# Mutations in a minibinder against a streptococcal arsenical resistance operon repressor

The binder covers a patch of the Streptococcus arsenical resistance operon repressor made up of a short glycine-isoleucine-proline loop, the tyrosine-bearing helix that follows it, and a neighbouring cluster of polar and charged residues. The binder is a helical protein of 78 residues. Every structure and outcome described here is predicted by computation, not measured.

Target sequence: MLDISSDLVVFKALADSNRLRILDYLKKGKSCACDLSDNLGIPQTALSYHMRILCQAKLVKSEQVGKWKHYQLNDNANEQLQSKIDKYFHSVNKLSSYQCKGV

Starting binder sequence: SLRMVRSLLEALRDIDAGLGPIDQEFTDAFVAEYERMARRVEANAGRYSRRDYREMVAMFAEIRGIFERLRERLRAAQ

This is the structural model for those sequences.
Amino acid sequence: MLDISSDLVVFKALADSNRLRILDYLKKGKSCACDLSDNLGIPQTALSYHMRILCQAKLVKSEQVGKWKHYQLNDNANEQLQSKIDKYFHSVNKLSSYQCKGV
Amino acid sequence: SLRMVRSLLEALRDIDAGLGPIDQEFTDAFVAEYERMARRVEANAGRYSRRDYREMVAMFAEIRGIFERLRERLRAAQ
Repeated sequence: MLDISSDLVVFKALADSNRLRILDYLKKGKSCACDLSDNLGIPQTALSYHMRILCQAKLVKSEQVGKWKHYQLNDNANEQLQSKIDKYFHSVNKLSSYQCKGV
Repeated sequence: SLRMVRSLLEALRDIDAGLGPIDQEFTDAFVAEYERMARRVEANAGRYSRRDYREMVAMFAEIRGIFERLRERLRAAQ
């Protein structure tokens, strides 16, 4: 069964160049907000905005460590995303024939 | 830097288009960041190329326009 609303949260979270740059950077491991901001050239308020979206989509998880937030890729993000993509591109049992009544 | 200003504008464009969450606390934080960046750019105007400075000034003007729209949306939601 398709849960379009839930899937859309994830797909929308990926549809931004800065969020893709964040995900790429986090492949190195857990990173603090200041390192991400400095290395990606994203001011901390914009970074916080992007991280809220990525965390809501469960692609990133955050942890408060003293004064600073730290971020890392969610352990199952790739598996979760692959599963959602599969739902829209795999055929389910094809028992019926299809004919187009075009000319 | 130019990249920092552009990244701020890109987030605000997203919010302005209704594509991301916004509330008064986020808006206040964005305004404060803009003000710090604008002061820093103005104080260091001579260190930028004419092209880069002009580009940042144009982005700042767009950011201010977005803030006006966001404030109106938040007031209307009360």

In the starting model, the binder's first helix runs from the target's Gly41 to Pro43 loop toward target Asn18 and Tyr49. The binder's connecting loop reaches target Tyr49, Arg52 and Ile53, and its second helix lies along the target from Pro43 to Arg52.

## 1. Glu33 to Ile

With Glu33 to Ile in the binder's second helix, the design ranks far worse than the start. The glutamate rests against target Pro43 and Thr45 and hydrogen-bonds to the backbone and side chain of Thr45. Isoleucine cannot form these bonds, a likely cause of the decline, although the mutant has no reliable binding pose to inspect.

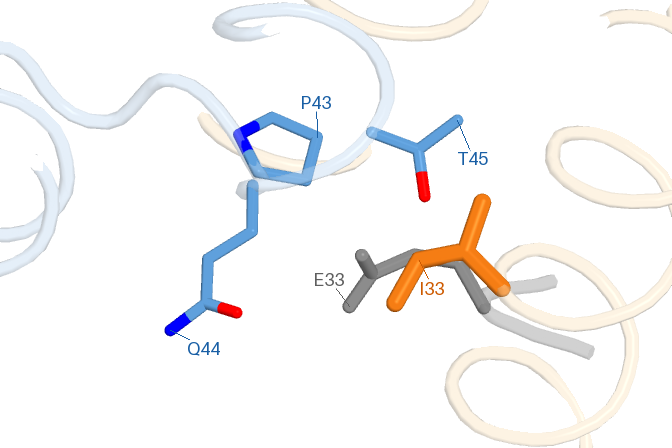
Binder Glu33 to Ile, with the old side chain in gray, the new one in orange, and target Pro43, Gln44 and Thr45 in blue. Only one of the repeated predictions is pictured each time, with dashes for its possible hydrogen bonds; a bond that most other predictions lack is treated as absent in the text.

## 2. Met37 to Gln

Changing binder Met37 to Gln leaves the ranking about the same, and the starting design is retained. This second-helix methionine has no consistent contact with the target. The more polar glutamine only grazes target Pro43, while binder Leu8 loses its contact with that proline.

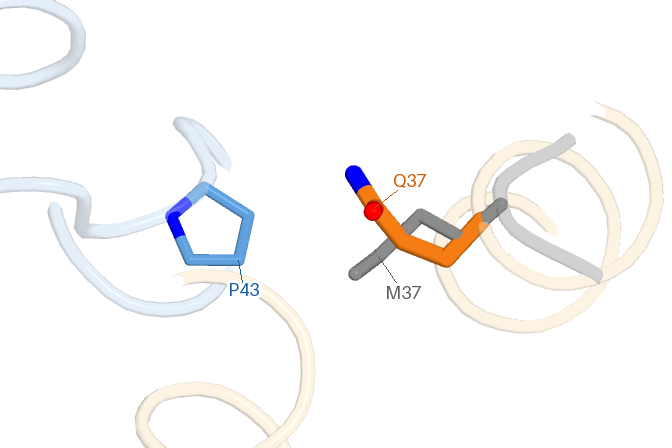
Binder Met37 to Gln beside target Pro43.

## 3. Ser7 to Asp

Predicted binding is far weaker after Ser7 to Asp in the binder's first helix. Serine hydrogen-bonds to the backbone of target Gly41 and sits against Ile42; aspartate bonds to target Asn18 instead. Binder Met37 gains contact with the target loop, but Arg3, Met4 and Leu8 each lose packing there. A larger, charged side chain seems to unsettle this close fit.

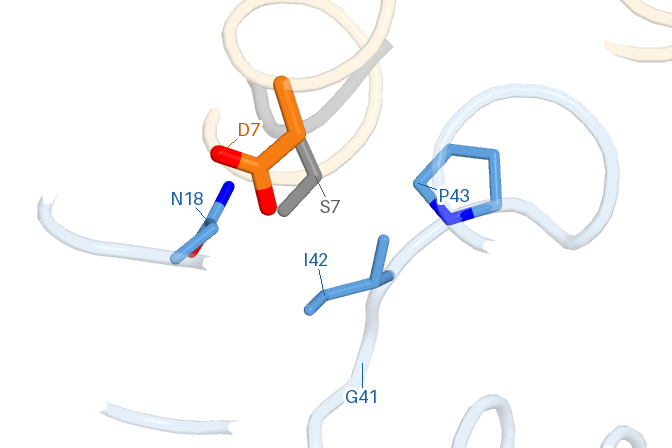
Binder Ser7 to Asp among target Asn18, Gly41, Ile42 and Pro43.

## 4. Glu10 to Asp

The first-helix mutation Glu10 to Asp underperforms the starting binder in silico. Glutamate hydrogen-bonds to target Asn18, which aspartate scarcely reaches. Because the charge is unchanged, the shorter side chain is the probable cause, and a new contact between binder Met37 and target Pro43 does not compensate.

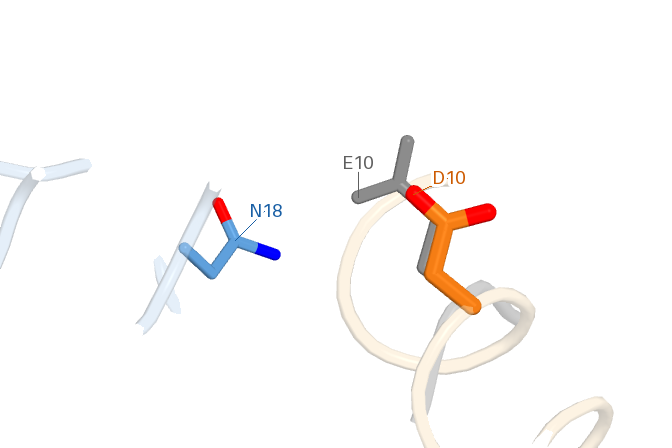
Binder Glu10 to Asp next to target Asn18.

## 5. Leu8 to Arg

Mutating Leu8 to Arg, also in the binder's first helix, gives a design that ranks far worse. Leucine provides a nonpolar surface for the ring of target Pro43. The mutant cannot be placed on the target with confidence, so it remains an inference that a long, charged side chain fits poorly here.

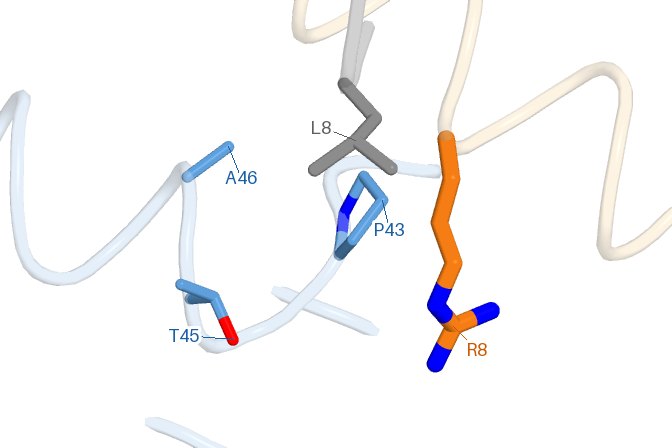
Binder Leu8 to Arg with target Pro43, Thr45 and Ala46.

## 6. Arg3 to Gln

Arg3 to Gln, near the beginning of the binder's first helix, ranks level with the start and is not carried forward. Arginine touches target Gly41 but lies near the like charge of target Arg21. Glutamine keeps the contact, removes the charge and hydrogen-bonds to the backbone of target Leu40. These changes look favorable, so the contacts do not explain the lack of gain.

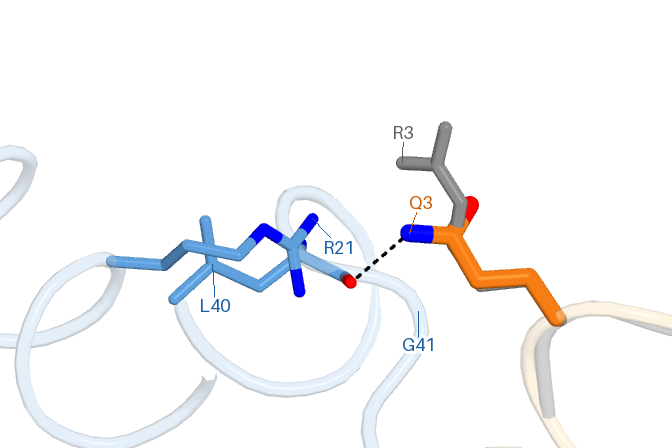
Binder Arg3 to Gln near target Arg21, Leu40 and Gly41.

## 7. Met37 to Phe

Binder Met37 to Phe weakens predicted binding. Unlike the methionine, the aromatic ring settles against target Pro43, and binder Glu33 adds a hydrogen bond to the backbone of target Gln44. However, binder Ser7 loses contact with target Ile42. The added bulk may shift the way the first helix meets the target loop.

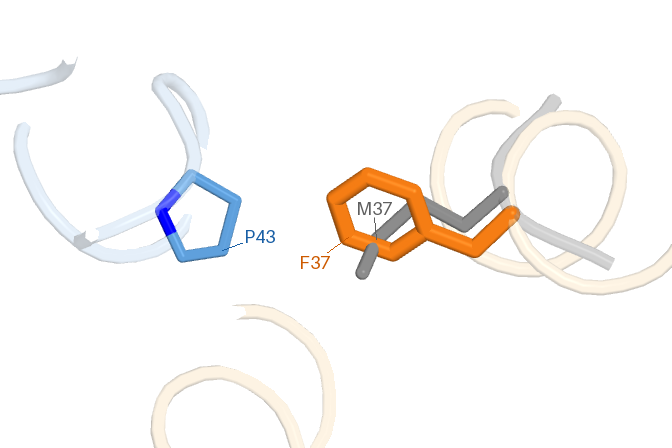
Binder Met37 to Phe alongside target Pro43.

## 8. Glu33 to Arg

The charge reversal Glu33 to Arg ranks far worse than the starting binder. No dependable pose emerges to show what replaces glutamate's hydrogen bonds to target Thr45. That threonine lies near the beginning of a helix, where exposed backbone NH groups generally favor a negatively charged acceptor. Neither arginine nor isoleucine offers one, which could explain both results.

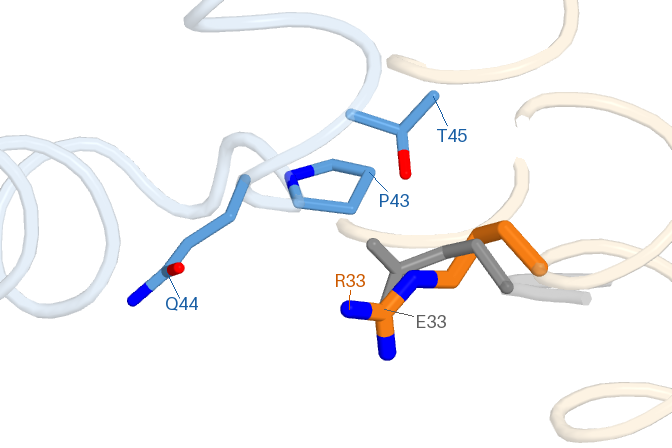
Binder Glu33 to Arg with target Pro43, Gln44 and Thr45.

## 9. Phe30 to Trp

Predicted binding is essentially unchanged by Phe30 to Trp in the binder's second helix, so phenylalanine stays. Either ring lies against target Thr45, Ala46 and Tyr49. Elsewhere, binder Glu33 and Met37 gain contacts with target Gln44 and Pro43, respectively, while binder Pro21 and Phe26 lose some packing on the target helix. The gains and losses may cancel.

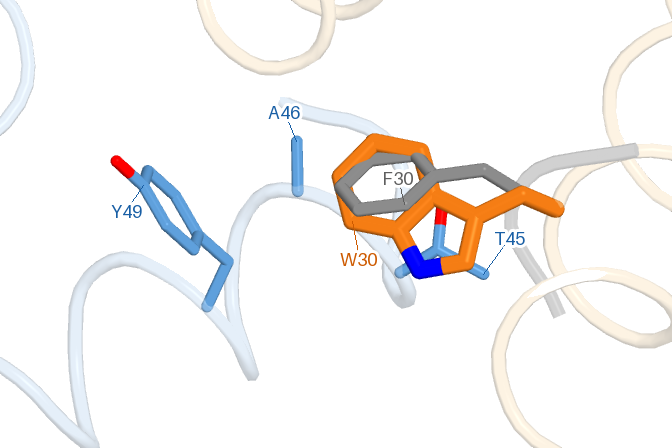
Binder Phe30 to Trp beside target Thr45, Ala46 and Tyr49.

## 10. Gly20 to Asn

With Gly20 to Asn in the binder's loop, the design outperforms the start in silico and becomes the best design so far. Glycine only brushes target Tyr49, whereas asparagine lies against Tyr49 and Ile53, taking over contacts from binder Pro21. Binder Ile22 also now meets target Tyr49, Phe26 meets target Thr45, and Met37 meets target Pro43. The gain plausibly reflects both the added side chain and a closer fit around it. Asn20 is carried forward.

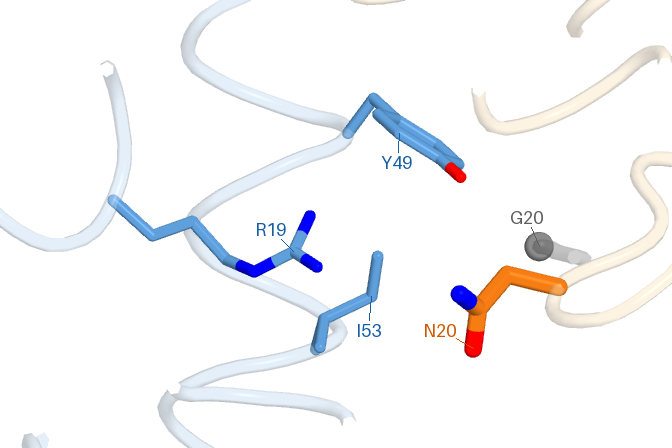
Binder Gly20 to Asn among target Arg19, Tyr49 and Ile53.

## 11. Phe26 to Leu

Phe26 to Leu, in the binder's second helix, ranks worse than the best design so far. Phenylalanine spans target Thr45, Ser48 and Tyr49, while leucine makes only glancing contact with Tyr49 and Arg52. Binder Asn20 gains a hydrogen bond to target Tyr49, but binder Ile22 loses its packing there. The smaller aliphatic group apparently cannot cover this helix face as the ring does.

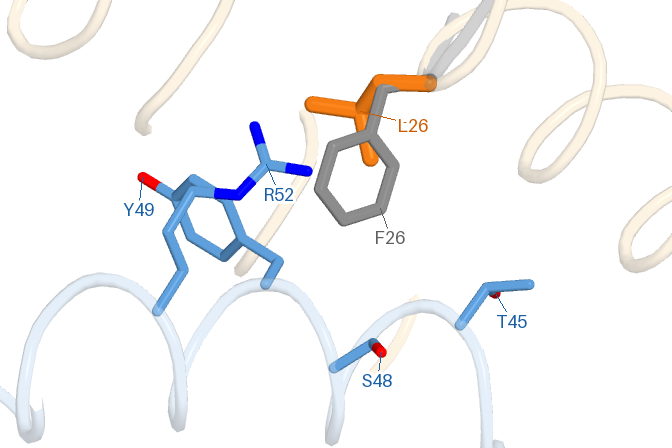
Binder Phe26 to Leu with target Thr45, Ser48, Tyr49 and Arg52.

## 12. Pro21 to Tyr

Predicted binding is weaker with Pro21 to Tyr in the binder's loop. In the best design so far, the proline backbone hydrogen-bonds to target Arg52. With tyrosine, the backbone bonds to target Tyr49 instead, and the residue contacts Tyr49, Arg52 and Ile53. The cost may lie in the first helix: binder Ala11 parts from target Ala46 and Tyr49, and binder Asp14 loses a salt bridge to target Arg19.

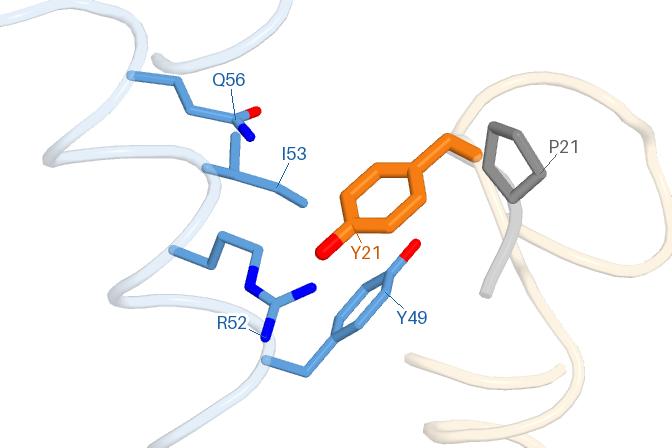
Binder Pro21 to Tyr near target Tyr49, Arg52, Ile53 and Gln56.

## 13. Asp14 to Glu

Asp14 to Glu, in the binder's first helix, ranks better and joins Asn20 in the best design so far. Both acids form a salt bridge with target Arg19 and a hydrogen bond to Tyr49, and both lie near the like charge of target Asp16. Aspartate's packing against Tyr49 is lost, as is that of binder Ala11 against target Ala46. The longer side chain may allow better polar geometry, but the contacts alone do not explain the gain.

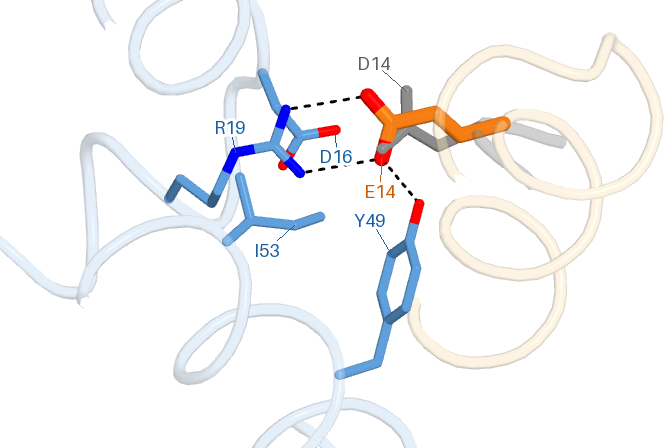
Binder Asp14 to Glu among target Asp16, Arg19, Tyr49 and Ile53.

## 14. Met4 to Phe

The first-helix mutation Met4 to Phe underperforms the best design so far by a wide margin in silico. Phenylalanine keeps methionine's contacts with target Gly41, Ile42 and Pro43 and adds Ser37. Binder Arg3, Asn20 and Pro21 also gain hydrogen bonds to the target. Yet binder Leu8 separates from target Pro43, and binder Ala11 from target Tyr49, suggesting that the rigid ring displaces the first helix.

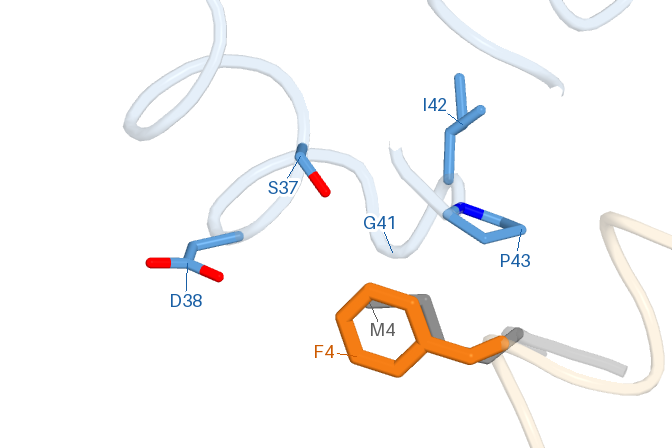
Binder Met4 to Phe with target Ser37, Asp38, Gly41, Ile42 and Pro43.

## 15. Asn20 to Asp

Changing Asn20 to Asp in the binder's loop makes predicted binding far weaker. Asparagine rests on target Tyr49 and Ile53, but aspartate holds no stable contact. Packing also disappears between binder Ile22 and target Tyr49, and between binder Phe26 and target Thr45. As the side chains are similar in size, the likely problem is placing a charge against a largely nonpolar surface.

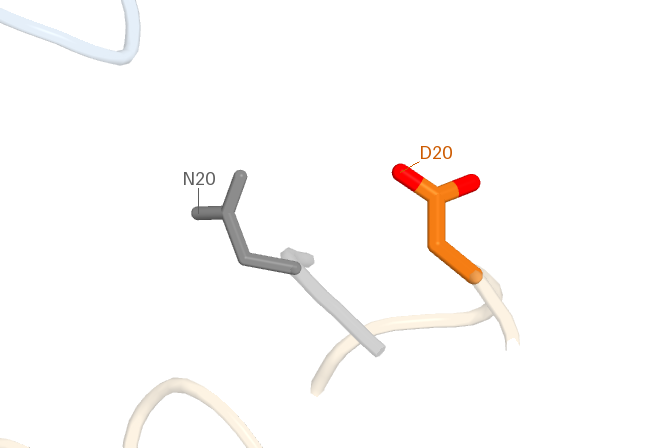
Binder Asn20 to Asp, with the old binder superimposed on the new pose and no target residue near enough to draw.

## 16. Ser7 to Asn

Binder Ser7 to Asn ranks far worse than the best design so far. Serine fits against target Ile42 and bonds to the Gly41 backbone, whereas the mutant's position on the target is uncertain. Neutral asparagine and charged aspartate both fare poorly, which points to size or the missing hydroxyl more than to charge alone.

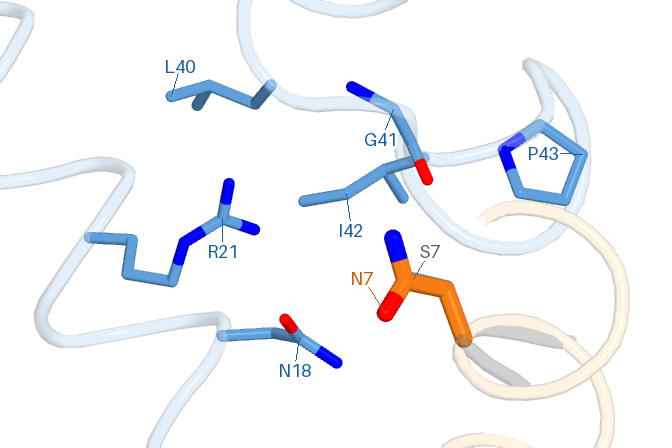
Binder Ser7 to Asn, superimposed on the earlier design's pose, with target Asn18, Arg21 and Leu40 through Pro43.

## What the target favors in a binder

The best design overall is design 13, which carries Gly20 to Asn and Asp14 to Glu. It ranks far better than the start, and its interface is predicted with confidence.

Final binder sequence: SLRMVRSLLEALREIDAGLNPIDQEFTDAFVAEYERMARRVEANAGRYSRRDYREMVAMFAEIRGIFERLRERLRAAQ

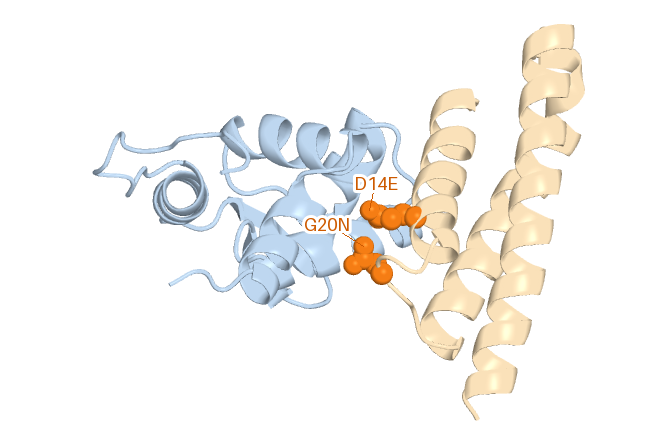
The final complex, with the target in pale blue, the binder in pale orange, and the changed side chains Glu14 and Asn20 as orange spheres.

Around the target's Gly41 to Pro43 loop, the predictions favor a close fit, with a small serine at binder position 7, a flexible methionine at 4 and a nonpolar leucine at 8. They also favor glutamates that reach polar partners: binder Glu33 for target Thr45, Glu10 for target Asn18, and Glu14 for target Arg19 and Tyr49.

Along the target helix bearing Tyr49, the models prefer phenylalanine to leucine at binder position 26 and accept phenylalanine or tryptophan at 30. In the binder's loop, they favor neutral asparagine at 20, against target Tyr49 and Ile53, and proline over tyrosine at 21. Binder positions 3 and 37 tolerate glutamine without benefit.

The predictions argue against removing the acid at binder position 33, shortening it at 10, introducing aspartate at 20 or arginine at 8, enlarging residue 7, or placing phenylalanine at 4 or 37. Extra contacts from a larger side chain are a poor guide on this surface, since the rings introduced at 4, 21 and 37 each gain local packing, cost the first helix some of its own, and rank worse.